# Editing a minibinder against superoxide dismutase

The target is superoxide dismutase from [Candida] intermedia, an enzyme that converts superoxide into oxygen and hydrogen peroxide. The site is a long surface of helices and neighboring loops, and the 94-residue minibinder lies along it with two helices of its own.

Target sequence: MSSQLPELKKLTLPTLKWKYDALEPYISEQINEIHHLKHHKAYVDGYNNTVEKLVAAIVKEDVKQVVELQKAQNFFSGGYINHVLFFNNLAPKSQGGGNPPSTESAFYKRVIEQYGSLENLQGITNGRLASIQGSGWAFIVKNPENGGELDVVTTANQDTVLAPLIPLVAIDAWEHAYYLQYQNVKGDYFKAIWNVIDWGEAEKRYDNGPISHY

Starting binder: MPEYSAEFFARNLEQIIRILENLIKLTEFAIELIARLLASAESSSAGGGDDAEARREYIDLLRQALETTEKRLRQLKSAKSAWESLARHHHHHH

A model of the two together, with the target as the first chain:
């Protein structure tokens, strides 16, 4: 018995940089409170529980359970990661939410080069959001392997963006993100959210990516 | 952008990297377990009839589990490398 499982620190619910009512009227206080304290918390708790179960399965040498837990592990860890990205790329209008990126930023110059305008990128993203069947996410991404080229991708359920792609903006398309405010008119949610996107966060994500890979 | 925003970005990125590190460690231990059980099963003397068939089925299960788990490890390491590159471009450089 030379190998021992590490003691893994439990994940905790991140704090938000704005109050739950700060995104009104675009995202309601009720939505933000439930989304953070119930849904994001559930992914935190599910991750911690799945880690505990996986450790126990390894100790018991239960290979079938080890394999089966990988799916749950992906779901809870993906949900955590996606919600961290999501909440961090939102800001109230009073703190710059919805303000376009700096025209001096590399991100903005790339948007203009590839899409002609920020409005066009938003429209393409809304088209991808509308195309999601079931639950999922849309992401504006950077591909560091082709010079930092932008793209818009979607994921099912709580799947994350796959390497080498770097998520710059994450938009939650699960019903829990909008239903209590927008009901079945999810298109109104997609239009409204751009008023509270923190494009400054997208600039930082773009600049801090691995351009130096090449 | 306020200095406070930059701090929240760095902290959340650190937590994502920590998740990936934890998952990698657990996946490596799972691989070690499966590989050890597979080596043990492959080295056993076969019994007659039903025991030999059950052993072959168990070996096949372990090989499939090992392949699946190794694929996940490669995916996790690739993701961690991408997120670590992002973390290295923190505010301290000029």
């Amino acid at each position: 018995m030379s190998s021992q499982l590490p003691e893994l620190k439990k994940l905790t619910l991140p704090t938000l940089k704005w109050k739950y009512d700060a995104l009104e009227p675009y995202i309601s206080e009720q939505i933000n409170e439930i989304h953070h304290l119930k849904h994001h918390k559930a992914y935190v708790d599910g991750y911690n529980n799945t880690v505990e179960k996986l450790v126990a399965a390894i100790v018991k040498e239960d290979v079938k359970q080890v394999v089966e837990l990988q799916k749950a592990q992906n779901f809870f860890s993906g949900g955590y990661i996606n919600h961290v990205l999501f909440f961090n790329n939102l800001a109230p209008k009073s703190q710059g939410g919805g303000n376009p990126p700096s025209t001096e930023s590399a991100f903005y110059k790339r948007v203009i080069e590839q899409y002609g305008s920020l409005e066009n990128l938003q429209g393409i993203t809304n088209g991808r959001l509308a195309s999601i069947q079931g639950s999922g996410w849309a992401f504006i991404v950077k591909n560091p392997e082709n010079g930092g080229e932008l793209d818009v991708v979607t994921t099912a359920n709580q799947d994350t963006v796959l390497a080498p792609l770097i998520p710059l903006v994450a938009i939650d398309a699960w019903e829990h993100a909008y239903y209590l405010q927008y009901q079945n008119v999810k298109g109104d949610y997609f239009k409204a959210i751009w008023n509270v996107i923190d494009w400054g966060e997208a600039e930082k994500r773009y600049d801090n990516g691995p351009i130096s890979h090449y | 952008m306020p200095e406070y925003s930059a701090e929240f970005f760095a902290r959340n990125l650190e937590q994502i990297i920590r998740i990936l590190e934890n998952l990698i460690k657990l996946t490596e231990f799972a691989i070690e377990l499966i590989a050890r059980l597979l080596a043990s099963a492959e080295s056993s003397s076969a019994g007659g009839g039903d025991d030999a068939e059950a052993r072959r089925e168990y070996i096949d299960l372990l090989r499939q589990a090992l392949e699946t788990t190794e694929k996940r490890l490669r995916q996790l390491k690739s993701a961690k490398s991408a997120w670590e590159s992002l973390a290295r471009h923190h505010h301290h450089h000029h």

All structures and binding outcomes here come from computation, not measurement. Each candidate is made from the best design so far and compared with it.

## 1. A6M, F9Y and L33F

Problem: True or false: A6M, F9Y and L33F, all in helix 1, change predicted binding very little.

Solution: False; predicted binding deteriorates. Ala6 grazes target Lys204, and methionine finds no lasting partner. Tyr9 keeps phenylalanine's contact with target Glu201 but trades Arg205 for Ile211 and a hydrogen bond to the Gly209 backbone. Phe33, like leucine, rests on target Ile58 and Glu61. The binder also loses Ile34's contact with target Val63 and Arg36's salt bridge to Glu61, so no single cause stands out.

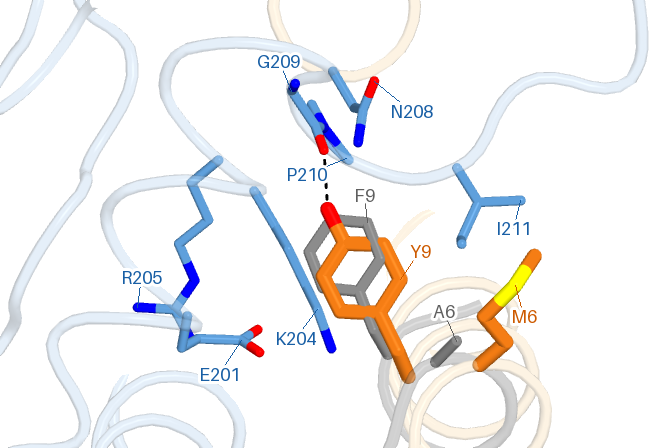
F9Y and A6M near target Glu201, Lys204, Arg205 and Gly209, with old side chains gray, new ones orange and target residues blue. Dashes in these pictures mark polar contacts in a single prediction; the discussion ignores those that don't recur across predictions.

## 2. L33F and R36S

Problem: What happens to predicted affinity when L33F and R36S enter helix 1?

Solution: Predicted affinity holds steady. Serine gives up arginine's salt bridge to target Glu61, while the larger Phe33 adds target Val63 and Val66 to Ile58 and Glu61. Extra nonpolar contact may offset the lost charge pair. The starting design stays.

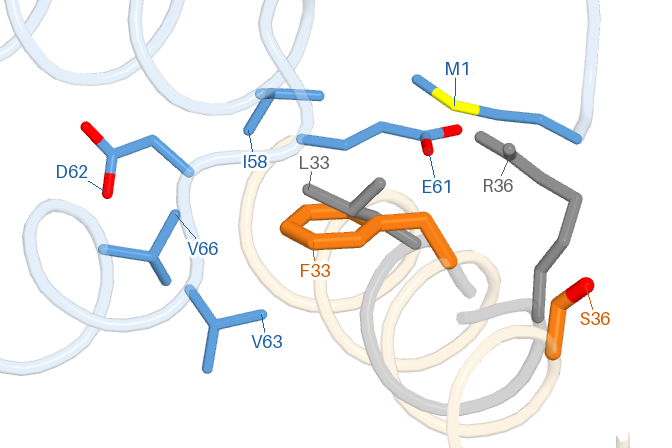
L33F and R36S beside target Ile58, Glu61, Val63 and Val66.

## 3. L26M and R72T

Problem: Do L26M in helix 1 and R72T in helix 2 reduce affinity?

Solution: Yes, predicted affinity drops sharply. Leu26 nestles among target Leu8, Val51 and Leu54, whereas methionine touches Pro6 and Val55. Thr72 hydrogen-bonds to target Gln70 and Asn74 but loses arginine's bond to Gln73. The binder shifts as a whole, suggesting that at least one original side chain helps seat it.

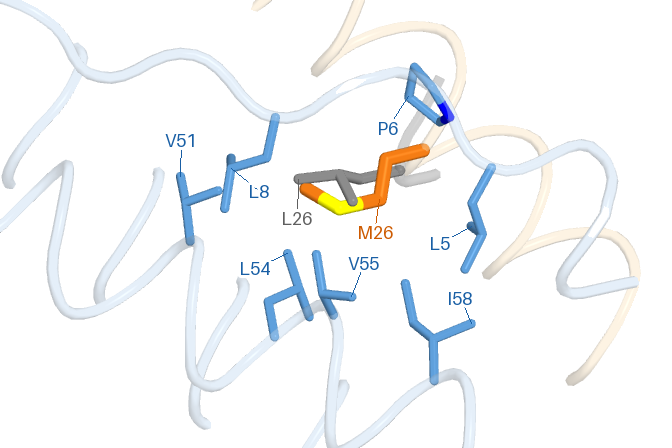
L26M among target Pro6, Leu8, Val51, Leu54 and Val55.

## 4. R36A and L37I

Problem: How would R36A and L37I, in helix 1, change the interaction?

Solution: They are predicted to weaken it. Alanine removes the salt bridge to target Glu61, and Ile37, like leucine, only brushes Glu61 and Val63. Unlike in candidate 2, no larger side chain arrives nearby, which may leave the loss uncompensated.

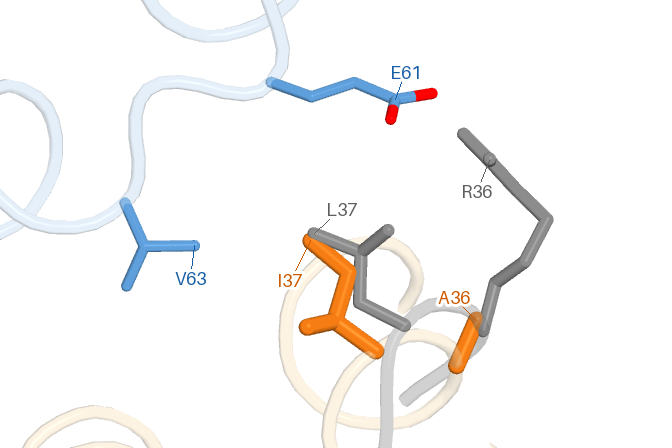
L37I and R36A near target Glu61 and Val63.

## 5. N12T, A65Y and T69N

Problem: Is binding preserved, improved or reduced following N12T in helix 1, with A65Y and T69N in helix 2?

Solution: Improved, the prediction says. Ala65 scarcely reaches target Val63 and Val67, but tyrosine lies against both. Thr12 keeps the hydrogen bond to target Asn88 while giving up contact with Val84, and Asn69 keeps the bond to Gln70. Covering the valines with a ring is a plausible benefit, though no edit is tested alone. All three carry forward in the new best design so far.

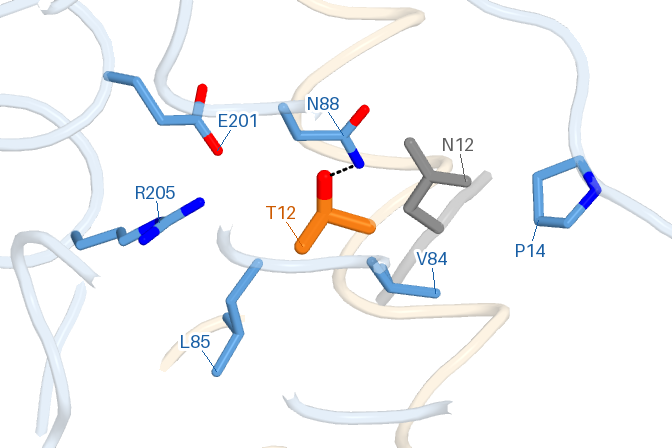
N12T near target Val84, Leu85 and Asn88.

## 6. I16M and L23F

Problem: True or false: the variant with I16M and L23F in helix 1 binds less tightly.

Solution: True, it is predicted to bind less tightly. Met16 retains isoleucine's contact with target Ile81 but swaps Val84 for Ile211. Phe23 meets the same target Gln73 and Ser77 as leucine. Binder Trp83 also leaves target Leu85 and Pro167, so the new shapes may disturb neighboring packing.

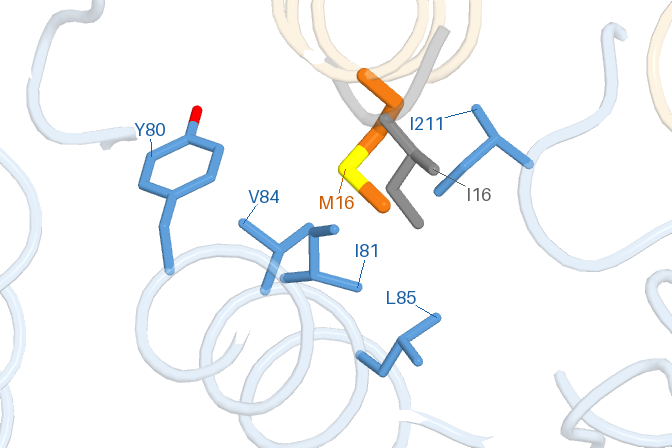
I16M near target Ile81, Val84 and Ile211.

## 7. A79K and H89F

Problem: True or false: A79K and H89F, in helix 2, change predicted binding very little.

Solution: False; predicted binding improves. Ala79 just grazes target Ala163, while the longer lysine leans on it and hydrogen-bonds to Thr160. Phe89 sacrifices histidine's bond to the target Asp207 backbone but lies against both Asp207 and Asn208. Nearby, binder His90 gains a bond to the target Lys204 backbone. Better coverage of these loops may explain the gain, and both edits carry forward.

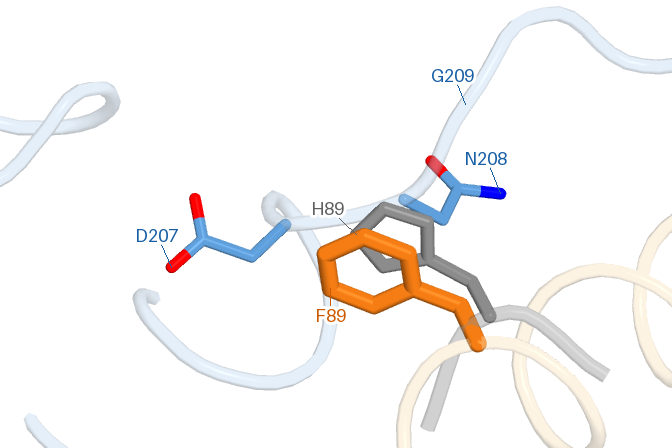
H89F beside target Asp207, Asn208 and Gly209.

## 8. S5D, L37H and L61F

Problem: What happens to affinity with S5D in the opening loop, L37H in helix 1 and L61F in helix 2?

Solution: Predicted affinity stays about level. Asp5, like serine, hardly meets target Lys204. His37 keeps leucine's contact with target Val63 and adds a hydrogen bond to Glu61. Phe61 reaches target Lys64 and Val67, where leucine had no stable partner. Binder Ile34 and Leu62 lose target Val63, however, perhaps canceling these gains. The edits are not kept.

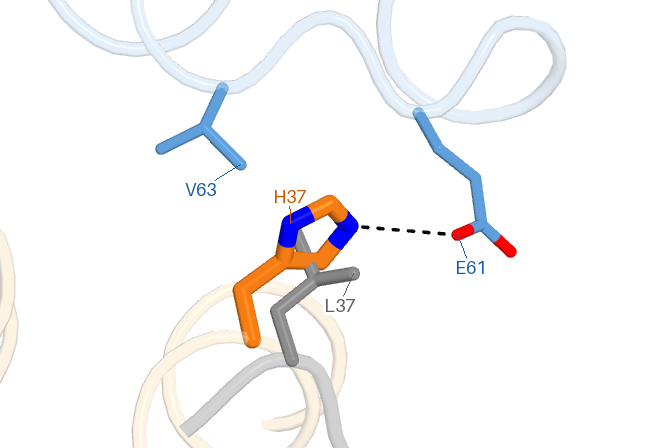
L37H beside target Glu61 and Val63.

## 9. Y4E, Q15G and F89Y

Problem: Do Y4E in the opening loop, Q15G in helix 1 and F89Y in helix 2 reduce affinity?

Solution: No, predicted affinity seems steady. Glu4 loses tyrosine's contact with target Lys17, and Gly15 loses glutamine's with Pro14. Tyr89 stays on target Asp207 and Asn208 and extends to Gly209. The lost contacts may be minor, or the tyrosine may compensate. The best design so far stands.

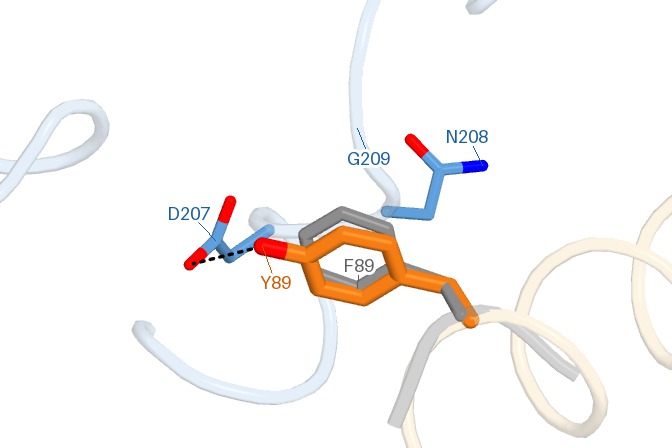
F89Y beside target Asp207, Asn208 and Gly209.

## 10. N22H and A82P

Problem: How would N22H in helix 1 and A82P in helix 2 change the interaction?

Solution: They are expected to weaken it. His22 still touches target Leu8 but lacks asparagine's hydrogen bond to Tyr47. Pro82 keeps alanine's contact with target Ile166, yet proline tends to distort helices, and binder His90 loses its bond to the target Asp207 backbone. Either edit could be responsible.

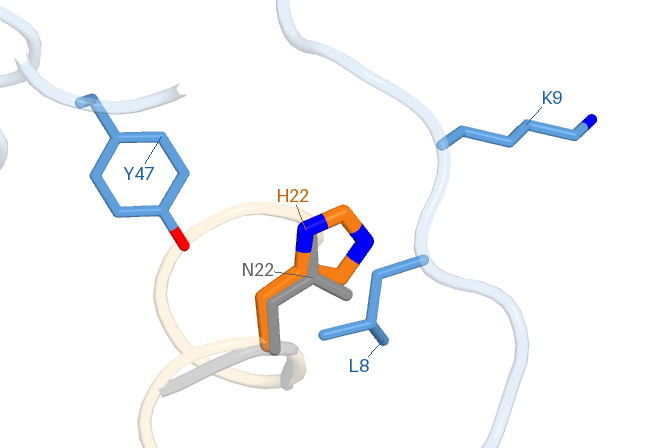
N22H near target Leu8, Lys9 and Tyr47.

## 11. F8W and N22Y

Problem: Is binding preserved, improved or reduced following F8W and N22Y in helix 1?

Solution: Predicted binding is reduced. Trp8 holds on to target Lys17 but exchanges Leu16 for Asn88, which loses its hydrogen bond with binder Thr12. Tyr22 spreads over target Pro6, Leu8 and Val51 without bonding to Tyr47. The added bulk apparently does not repay the lost polar contacts.

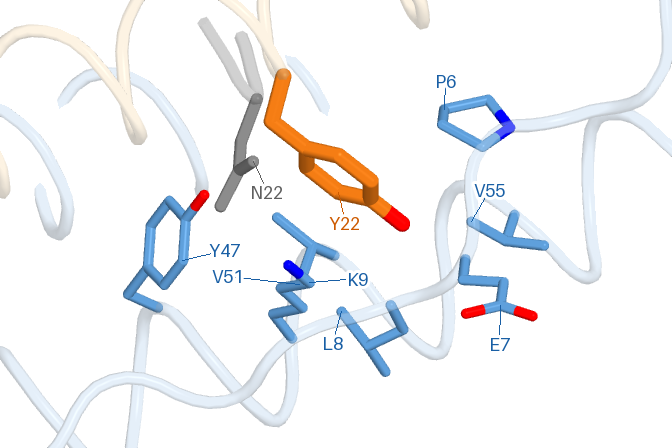
N22Y among target Pro6, Leu8, Tyr47 and Val51.

## 12. Y4F, F9Y and F29E

Problem: True or false: the variant with Y4F in the opening loop, plus F9Y and F29E in helix 1, binds less tightly.

Solution: True, modelled binding is weaker. Phe4 lets go of target Lys17. Tyr9 hydrogen-bonds to target Glu201 and Arg205 but leaves Lys204. Phe29 covers target Gln4, Leu5 and Pro6, whereas glutamate meets Leu5 and Ile58. Placing a charge against those nonpolar side chains is a likely cost, though F9Y also appears in the unfavorable candidate 1.

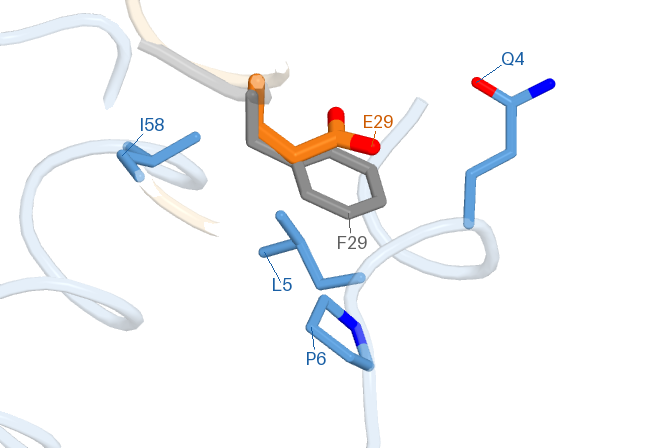
F29E near target Gln4, Leu5, Pro6 and Ile58.

## 13. S5T, K25W and F29D

Problem: True or false: S5T in the opening loop, with K25W and F29D in helix 1, changes predicted binding very little.

Solution: False; predicted binding worsens. Thr5 remains marginal to target Lys204, and Trp25 adds target Leu8 to lysine's contact with Pro6. Asp29 abandons target Gln4, Leu5 and Pro6, touching only Ile58. Together with candidate 12, this suggests that an acid is a poor substitute for the ring.

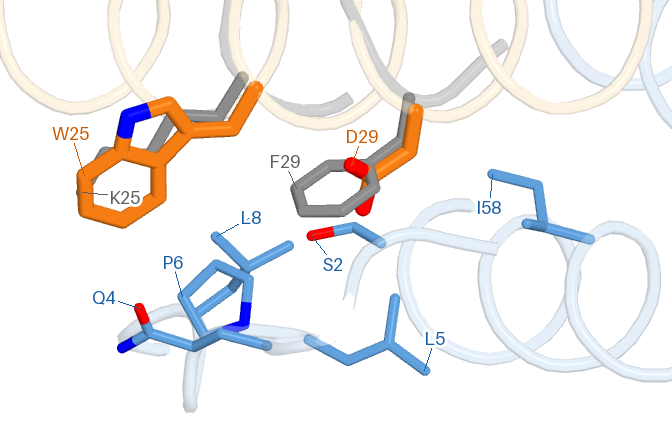
F29D and K25W near target Gln4, Leu5, Pro6, Leu8 and Ile58.

## 14. T12D and I19F

Problem: What happens to affinity when T12D and I19F enter helix 1?

Solution: Predicted affinity falls. Thr12 now rests on target Val84 and hydrogen-bonds to Asn88; aspartate does neither and merely skims Pro14 and Thr15. Phe19 keeps isoleucine's contacts with target Leu11, Tyr47, Ser77 and Tyr80 but loses Ile81. The charge may be unwelcome beside valine, and the flat ring may fit its pocket less well.

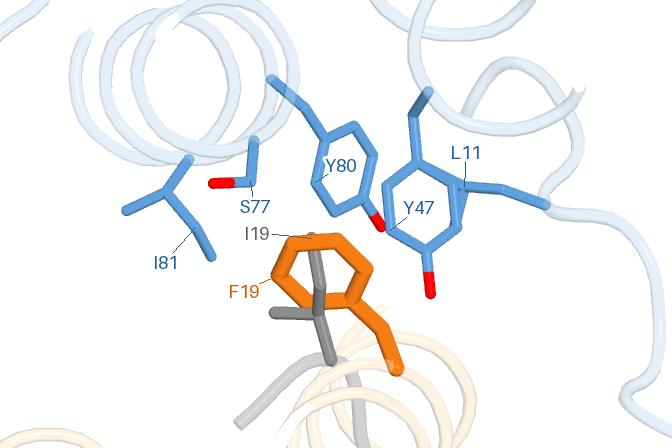
I19F among target Leu11, Tyr47, Ser77, Tyr80 and Ile81.

## 15. R36E, L62F and R72Y

Problem: Do R36E in helix 1, and L62F and R72Y in helix 2, reduce affinity?

Solution: Yes, computed affinity decreases greatly. Glu36 breaks the salt bridge and may repel target Glu61. Phe62, like leucine, contacts target Val63. Arg72 lies along target Gln70 and hydrogen-bonds to Gln73 and Asn74, which tyrosine scarcely reaches. Both candidates that replace Arg72 fare very poorly, hinting that its long, hydrogen-donating side chain suits these amides.

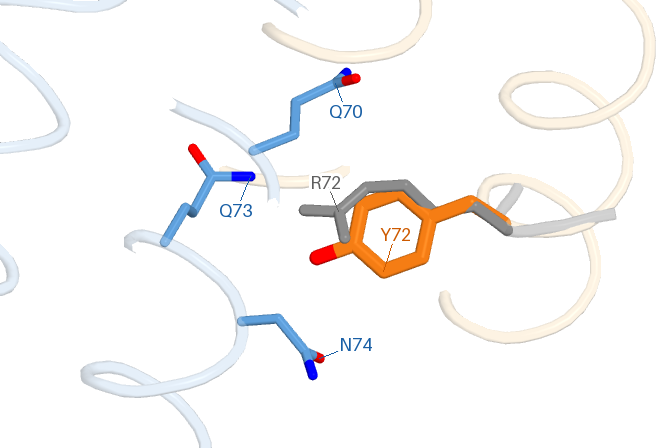
R72Y near target Gln70, Gln73 and Asn74.

## 16. E3H, N22W and S81Q

Problem: How would E3H in the opening loop, N22W in helix 1 and S81Q in helix 2 change the interaction?

Solution: They are predicted to weaken it substantially. Binder positions 3 and 81 make no lasting target contact before or after. Trp22 leaves target Leu8 and Tyr47 for Pro6, Glu7 and Lys9, and binder Thr12 loses its bond to target Asn88. Tryptophan is the likeliest cause, since every ring tried at position 22 forfeits the Tyr47 bond and accompanies weaker predicted binding.

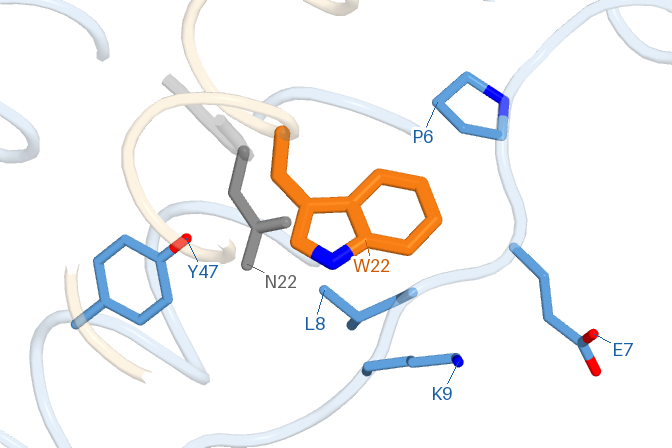
N22W near target Pro6, Glu7, Leu8, Lys9 and Tyr47.

## The resulting design

Candidate 7 is the best overall, carrying N12T, A65Y, T69N, A79K and H89F. It is predicted to bind better than the starting design, with a confidently modelled interface.

Final binder: MPEYSAEFFARTLEQIIRILENLIKLTEFAIELIARLLASAESSSAGGGDDAEARREYIDLLRQYLETNEKRLRQLKSKKSAWESLARFHHHHH

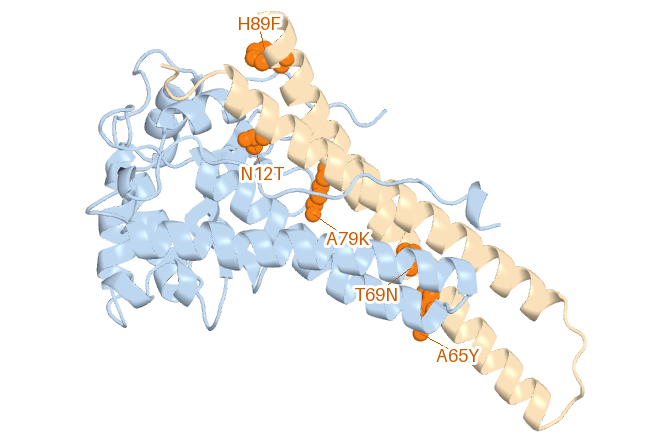
The whole final complex, with the target pale blue, the binder pale orange and side chains that differ from the start as orange spheres.

## What this target wants from a binder

Along helix 1, the predictions favor nonpolar side chains that fit closely: Ile19 among target Leu11, Tyr47, Tyr80 and Ile81; Leu26 against Leu8, Val51 and Leu54; and Phe29 over Leu5 and Pro6. They favor small polar residues at binder positions 12 and 22, hydrogen-bonding to target Asn88 and Tyr47. Binder Arg36 pairs with target Glu61, though one candidate with Phe33 manages without it.

Along helix 2, they favor Tyr65 over target Val63 and Val67, Asn69 and Arg72 facing the amides of Gln70, Gln73 and Asn74, Lys79 reaching Thr160, and an aromatic ring at position 89 beside Asp207 and Asn208. Binder Trp83 supplies nonpolar packing against target Leu85, Ile166 and Pro167.

Because the edits come in groups, these preferences are inferences. The predictions argue against rings at binder position 22, acids at 12, 29 and 36, proline within helix 2, and replacing Arg72.